# Designing an antibody against a phage helix-turn-helix domain

A surface that mixes long, charged side chains with hydrophobic ones poses a double problem: a binder must cover the nonpolar atoms while supplying partners for the polar groups it takes away from water. Such a site is found on the target considered here, a helix-turn-helix DNA binding domain protein from unclassified Caudoviricetes. The binder is an antibody Fv, numbered sequentially along each chain. Every structure and outcome described below is computed, not measured.

Target sequence: MKDTEKFVYRYLLKLAAPMKVSKYDTNCMALAAQFVAAFPGYAPDFADLLNTRTRLRIVLVKLAERGIIRSHWTRGYGAVEFWVE

Starting heavy and light chains: VH: EVQLVQSGAEVKKPGESLRISCKGSGYDLIFALSEWVRQMPGKGLEWMGDIIIFFDFINYSPSFQGHVTISADKSISTAYLQWSSLKASDTAMYYCARYKQRYRSGDYYWGQGTLVTVSS VL: DIVMTQTPLSLPVTPGEPASISCKSSQSLFDSVDGSDAVTWYLQKPGQSPQLLIYWASNRYSGVPDRFSGSGSGTDFTLKISRVEAEDVGVYYCQNTLSNVDTFGQGTKLEIK

Predicted starting complex, target first:
């Protein structure tokens, strides 16, 4: 299990509500900032922060595809929700 | 009903090893965040670290890193806290807690505590 | 590490009166993904394991009486008991649940005068 996957799963366990991810990816940017704070050598500049955001979004999708976390897409809402069941 | 059952009280001497346990029952809690909390006599709660048993993902408090070992056996839904060489300052009550996140609430379960006494 | 500082450390109260406990964090506990603050409150009654009261700053855990409420944001948080009862005696703890290191405050001992 990769550090990004473990971090995402532990984070989702702590949330009171599903994590919403829209096409603007604002919540994945916030999560990337938290990940970099926990692993300060991971992304020393802004370009690496953007790459981390993209990687964490992919992690959410892959964890959901593997059935490790749940997801729900709401077409009219424009967001995917992710949570630990 | 979900329960966390901790191993019994221990009386030990300095330098001895010890492993205490926290077993989940009623539900399979290997996906939950499993925490260890120390409470020295007359003192407050101290977060020692946690583990997600299924992933073997362990986080330590810097104050406890290298002083204790957190581990698990997922086949029996059990988390462990272990010392290779006990000190008198390890005398405390040790609690385990697990929370099983449902996306609309944070359900918490606490063990009954394990009293560890280390004295010559 | 985020330091959680509670005041007061000892709180004598007459039954039926309100009580208020402050918890201040060394860094903001606000989580923009959740839209609230990652602070958790517990009560440890004499001789018992801790019990969860409030999670995510203001949400009462199941079975917690409505006389308990949590509030605050950023770095300043408060647990209030609107009317203290004898069964509320014990030590109250706040905890940072935002970071990878989930530190506790020192505790506030609530006692009946």

In the starting model, heavy-chain CDR-H2 lies against target Y9 and R10, CDR-H3 reaches P18 and W83, and the light chain meets Y11 and the stretch from K14 to A16. Each candidate is made from the best design so far, the incumbent, and compared with it.

## The heavy-chain loops around target L13

The first candidate is heavy-chain F55Y + Q101D with light-chain N100H. F55 rests on target M1, Y9 and I68, while Q101 only grazes L13, V84 and E85, and N100 brushes R10 and A38. The ranking is essentially unchanged, so the starting design stays. Y55 keeps Y9 and I68 but leaves M1, H100 settles on A38, and D101 remains marginal. Small gains and losses may cancel.

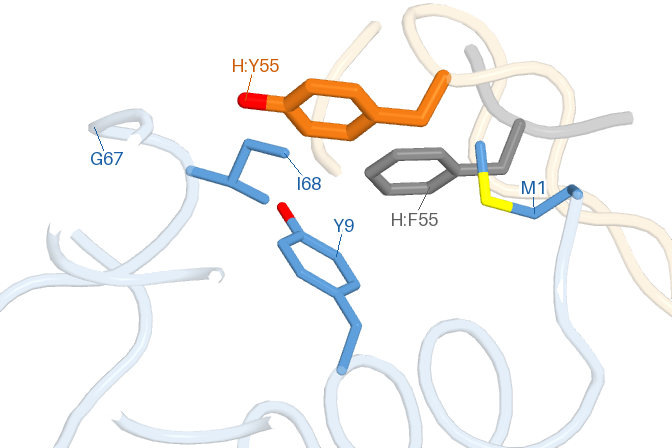
Heavy-chain F55Y near target M1, Y9 and I68, with the old side chain in gray, the new one in orange and target residues in blue. Here and below, any dashes link polar atoms that lie close in one sampled model; the text goes by what most predictions agree on, which may be fewer bonds.

Heavy-chain Q101R alone replaces that loosely engaged glutamine. The result is a predicted gain, and this candidate becomes the incumbent. R101 lies against target L13 and V84 and hydrogen-bonds to the backbone of L15 and A16. Nearby, heavy-chain Y103 gains a hydrogen bond to target E81, and R104 meets P18. Arginine probably suits the position because its long stem covers hydrophobic surface while its tip donates hydrogen bonds to backbone carbonyls.

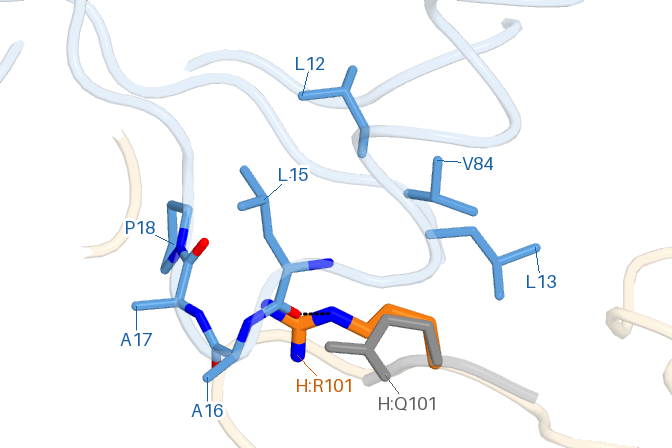
Heavy-chain Q101R beside target L13, L15, A16 and V84.

Heavy-chain Y99E exchanges a ring that sits against target L13 for a carboxylate. The mutation is computed to be unfavorable and is dropped. E99 finds no lasting partner, the new contacts of heavy-chain Y103 and R104 disappear, and light-chain S99 loses its backbone hydrogen bond to target K14. A charged group is presumably a poor cover for leucine.

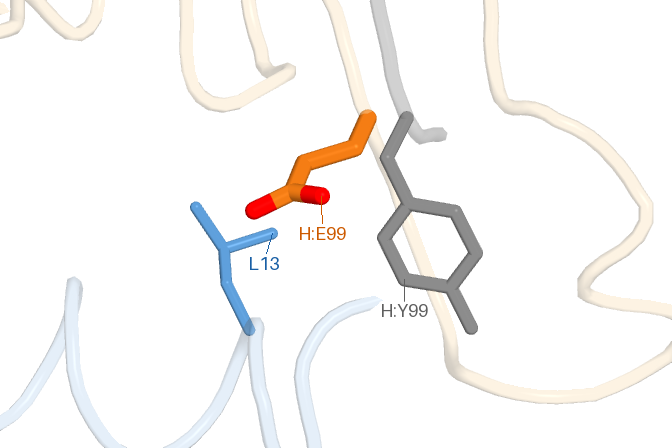
Heavy-chain Y99E next to target L13.

Heavy-chain L33M + F57H alters residues that contact target L13 and K6, respectively. The pair ranks worse than the incumbent. M33 shifts to target R10 and K14, while H57 stays on K6. Uncovering part of L13 could be the cost, as could the smaller, more polar ring, but the two effects cannot be separated.

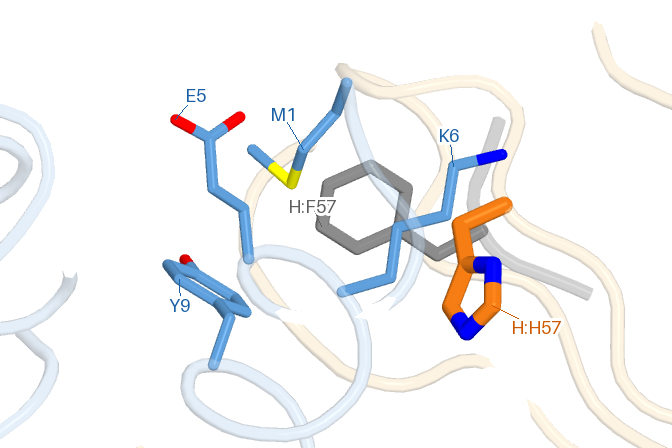
Heavy-chain F57H with target M1, E5, K6 and Y9.

## The target's E81 strand and the light-chain contacts

The next candidate joins heavy-chain Y103R to light-chain D34S. Y103 lies on target P18 and W83 and hydrogen-bonds to E81, and D34 bonds to the backbone of A16. This design is predicted to bind more tightly, and both mutations are carried forward. R103 preserves the packing and forms a salt bridge with E81, whereas S34 only skims L15. Charge pairing is an attractive explanation, although removing the aspartate may also contribute.

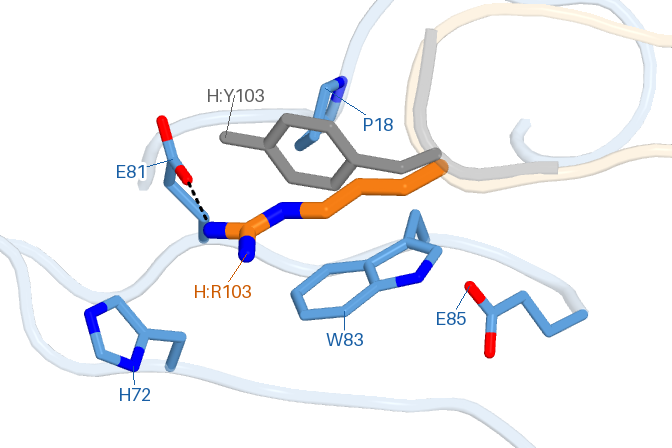
Heavy-chain Y103R among target P18, E81 and W83.

Heavy-chain R103V with light-chain W56P replaces that arginine along with a tryptophan that covers target K14, L15 and A16 and bonds to the K14 backbone. The calculation disfavors the combination. V103 touches W83 and E85, P56 retains only A16, and heavy-chain R104 also loses a salt bridge to E81. Both replacements seem too small to do their predecessors' work.

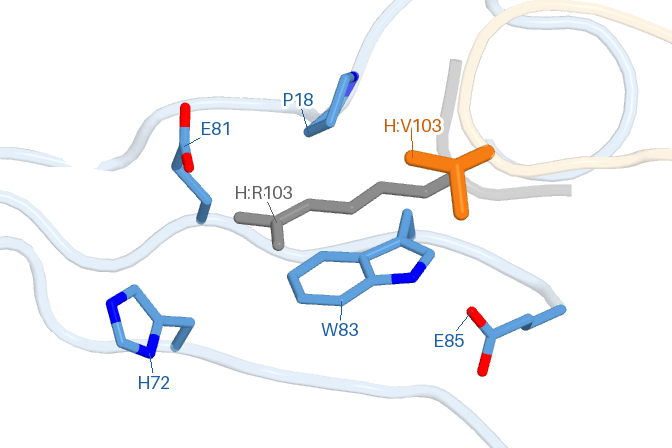
Heavy-chain R103V with target P18, E81, W83 and E85.

Light-chain A38M lengthens a residue that has no consistent contact with the target. A predicted loss follows, and the incumbent stands. M38 reaches target L15, but light-chain D31 loses its hydrogen bond to Q34, light-chain V33 leaves Y11, and heavy-chain R103 leaves P18. The added bulk may unsettle its neighbors in this setting, though contacts gained elsewhere make the cause uncertain.

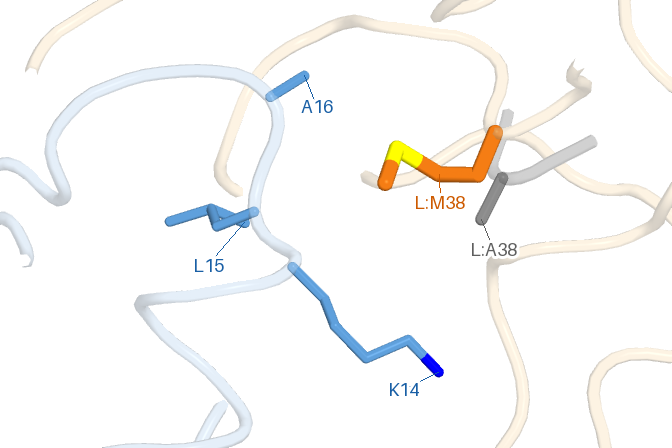
Light-chain A38M near target K14, L15 and A16.

Heavy-chain D50Y + R103F with light-chain V33M spans the site. D50 and R103 form salt bridges with target R10 and E81, and V33 nestles among Y11, L15, M19 and N27. This candidate ranks far worse and is discarded. No reliable bound arrangement emerges, so its contacts cannot be described. Replacing both charged partners with aromatic rings is a plausible cause, but the methionine cannot be excluded.

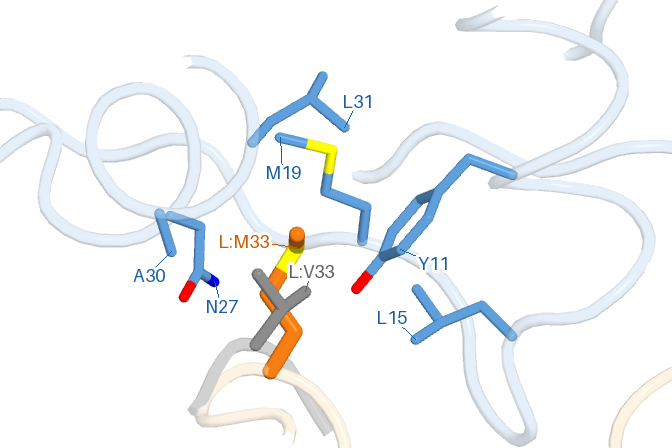
Light-chain V33M with target Y11, L15, M19 and N27.

## The target's N-terminal helix and the rim of the site

Another candidate combines heavy-chain F57Y + R104Y with light-chain D31E. Beforehand, F57 touches target K6, R104 rests on P18 and pairs with E81, and D31 lies against Y11 and hydrogen-bonds to Y11 and Q34. The set is computed to be favorable and becomes the incumbent.

Y57 now spreads over target K6, F7 and R10, while heavy-chain F55 gains packing and a backbone hydrogen bond at K6, and N59 meets R10. Y104 keeps P18 and hydrogen-bonds to E81, and E31 retains only the bond to Y11. Fuller coverage of the helix may outweigh the backbone hydrogen bonds lost at target L13 and K14, but no single mutation can claim the credit.

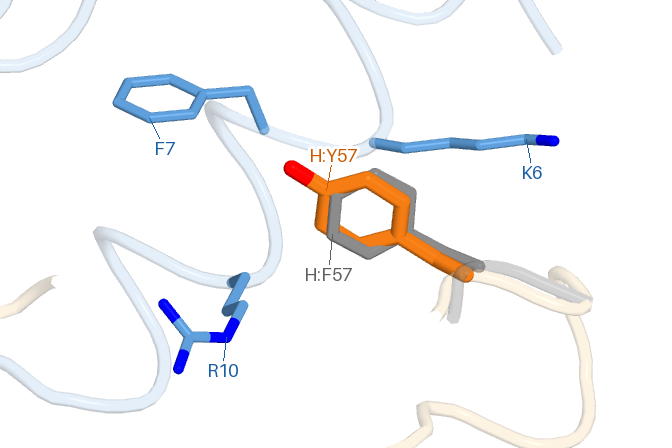
Heavy-chain F57Y against target K6, F7 and R10.

Heavy-chain R102G with light-chain G35K removes an arginine that merely brushes target W83 and V84 and adds a lysine where glycine has no regular contact. The calculation shows no clear preference, and neither is kept. G102 stays peripheral and K35 finds no partner, suggesting that these side chains matter little, although heavy-chain Y104 loses its bond to E81.

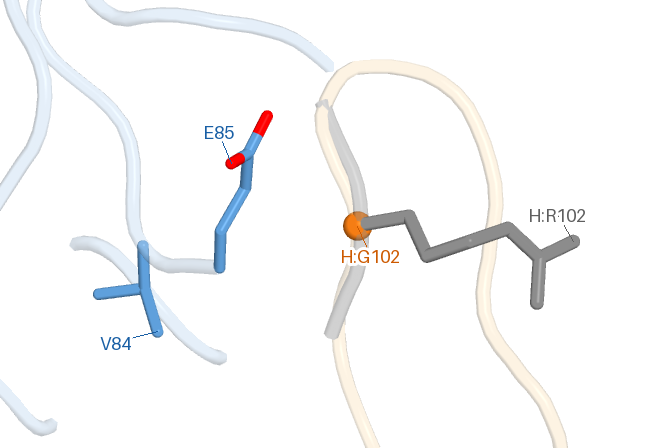
Heavy-chain R102G near target V84 and E85.

Heavy-chain A32P changes an alanine in faint contact with target L13. The candidate is predicted to bind more weakly than the incumbent. P32 does rest on target Y9, but heavy-chain F55 loses its backbone hydrogen bond to K6. Proline's constrained backbone may shift the way the adjacent loops meet the helix.

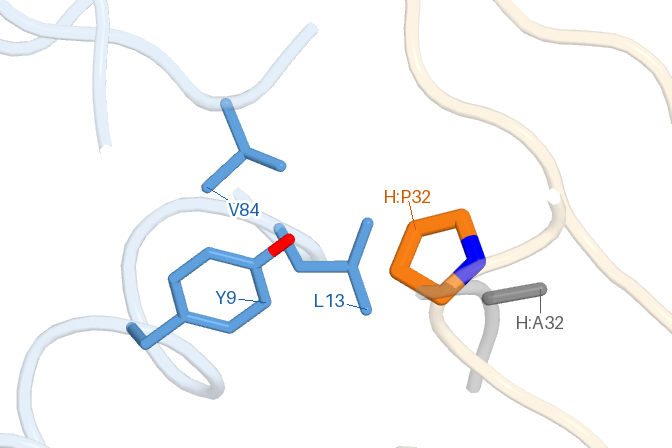
Heavy-chain A32P with target Y9, L13 and V84.

Heavy-chain G106L with light-chain G35K + A38M enlarges three residues, none in sustained contact with the target. It ranks about level, leaving the incumbent in place. L106 and K35 remain unengaged, M38 now touches target A16, and several hydrogen bonds elsewhere are lost or rearranged. The earlier penalty for A38M thus appears to depend on context or to be offset here.

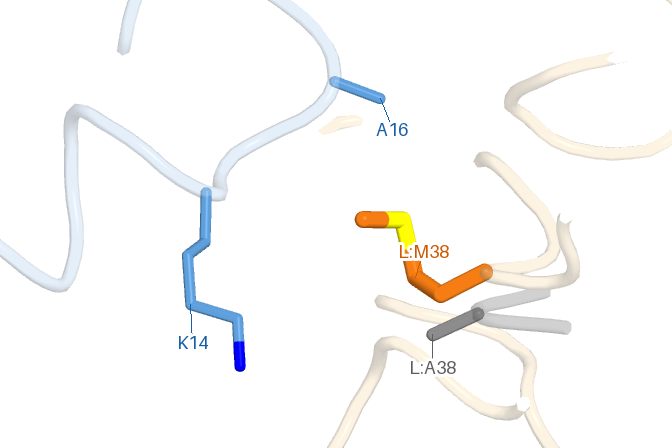
Light-chain A38M beside target K14 and A16.

## The surroundings of target R10 and L15

In heavy-chain F55W + N59D with light-chain V33T, the outgoing F55 covers target M1, K6 and Y9 and makes a backbone hydrogen bond to K6. N59 touches R10, and V33 contacts L15, M19 and N27. The outcome is a large predicted loss, and the set is rejected. W55 trades K6 for I68, yet D59 gains a salt bridge to R10, and T33 keeps its packing while bonding to Y11. These contacts do not explain so steep a fall, though losing K6 or burying more polar groups may play a part.

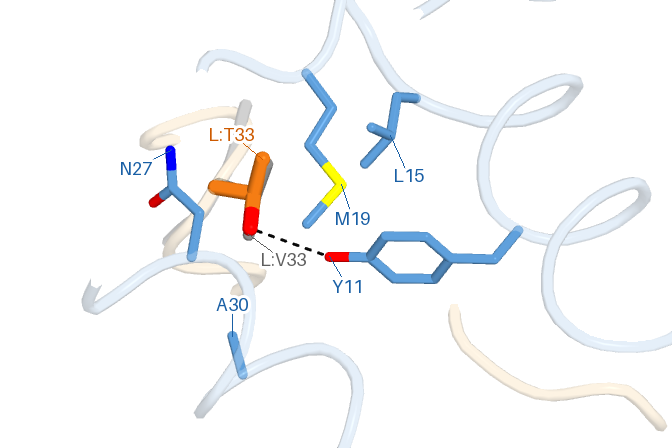
Light-chain V33T among target Y11, L15, M19 and N27.

Heavy-chain F31Y + Y57K with light-chain V33L replaces the same valine, a phenylalanine that grazes target Y9 and L13, and the tyrosine spanning K6, F7 and R10. This combination is disfavored by the calculation. Y31 makes a backbone hydrogen bond to Y9 and L33 extends to Y11 and A30, but K57 holds only K6. Lysine may be the liability, since it gives up a broad ring and brings positive charge near target K6 and R10.

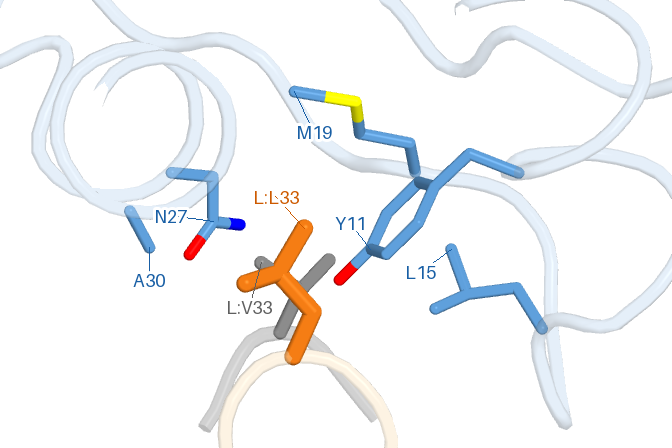
Light-chain V33L with target Y11, L15, M19, N27 and A30.

Heavy-chain N59T + R101S changes the asparagine on target R10 and the arginine that covers L13 and V84 while bonding to the L15 and A16 backbone. The candidate is predicted to bind much more weakly and is set aside. T59 keeps R10 and adds a hydrogen bond, but S101 hardly reaches L13. Heavy-chain Y99, R103 and Y104 also lose their contacts with target L13, E81 and P18, respectively. Given the earlier gain from Q101R alone, losing the arginine is the likelier cause.

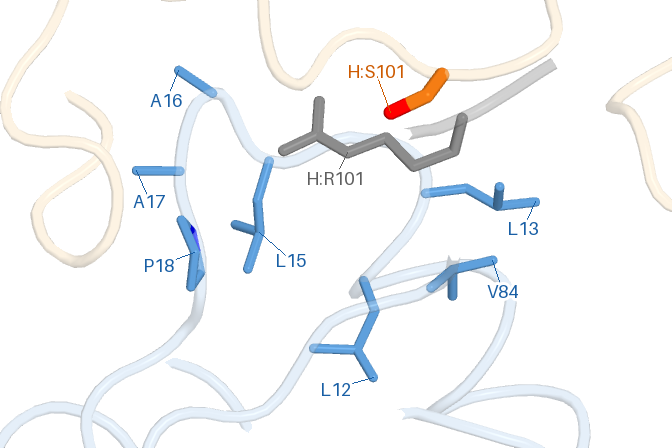
Heavy-chain R101S near target L13, L15, A16 and V84.

## The interface as a whole

The best design carries heavy-chain F57Y + Q101R + Y103R + R104Y and light-chain D31E + D34S. It ranks far better than the start, and its interface is predicted with moderate confidence.

Its sequences are: VH: EVQLVQSGAEVKKPGESLRISCKGSGYDLIFALSEWVRQMPGKGLEWMGDIIIFFDYINYSPSFQGHVTISADKSISTAYLQWSSLKASDTAMYYCARYKRRRYSGDYYWGQGTLVTVSS VL: DIVMTQTPLSLPVTPGEPASISCKSSQSLFESVSGSDAVTWYLQKPGQSPQLLIYWASNRYSGVPDRFSGSGSGTDFTLKISRVEAEDVGVYYCQNTLSNVDTFGQGTKLEIK

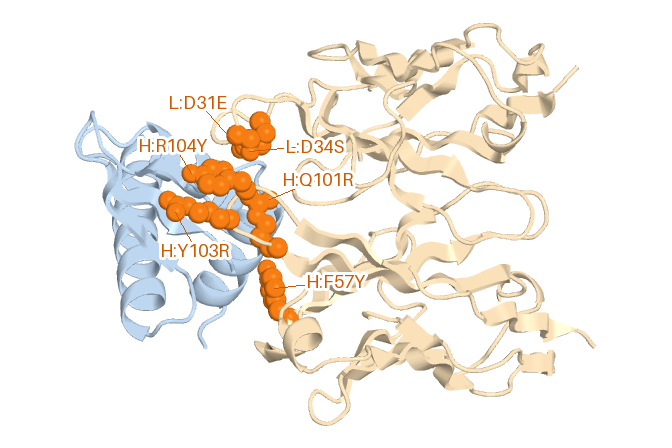
The whole final complex, with the target in pale blue, the binder in pale orange and side chains that differ from the start as orange spheres.

The predictions favor a binder that covers target L13 and satisfies the backbone just beyond it. Arginine at heavy-chain 101 does both and has the clearest support, while heavy-chain Y99, preferred to glutamate, adds an aromatic cover. The favored designs also match charges: heavy-chain D50 with target R10, light-chain D102 with K14, and heavy-chain R103 with E81. Light-chain D102 is never varied, and the other two change only alongside other mutations.

With similar caution, the calculations favor aromatic rings at heavy-chain 55 and 57 along the target's N-terminal helix, and light-chain V33 and W56 around target L15. They argue against shortening heavy-chain R101, placing an acid at heavy-chain 99 or proline at heavy-chain 32, and against combinations that remove the salt bridges or the ring at heavy-chain 57. Extra bulk at positions that do not already touch the target brings no predicted benefit.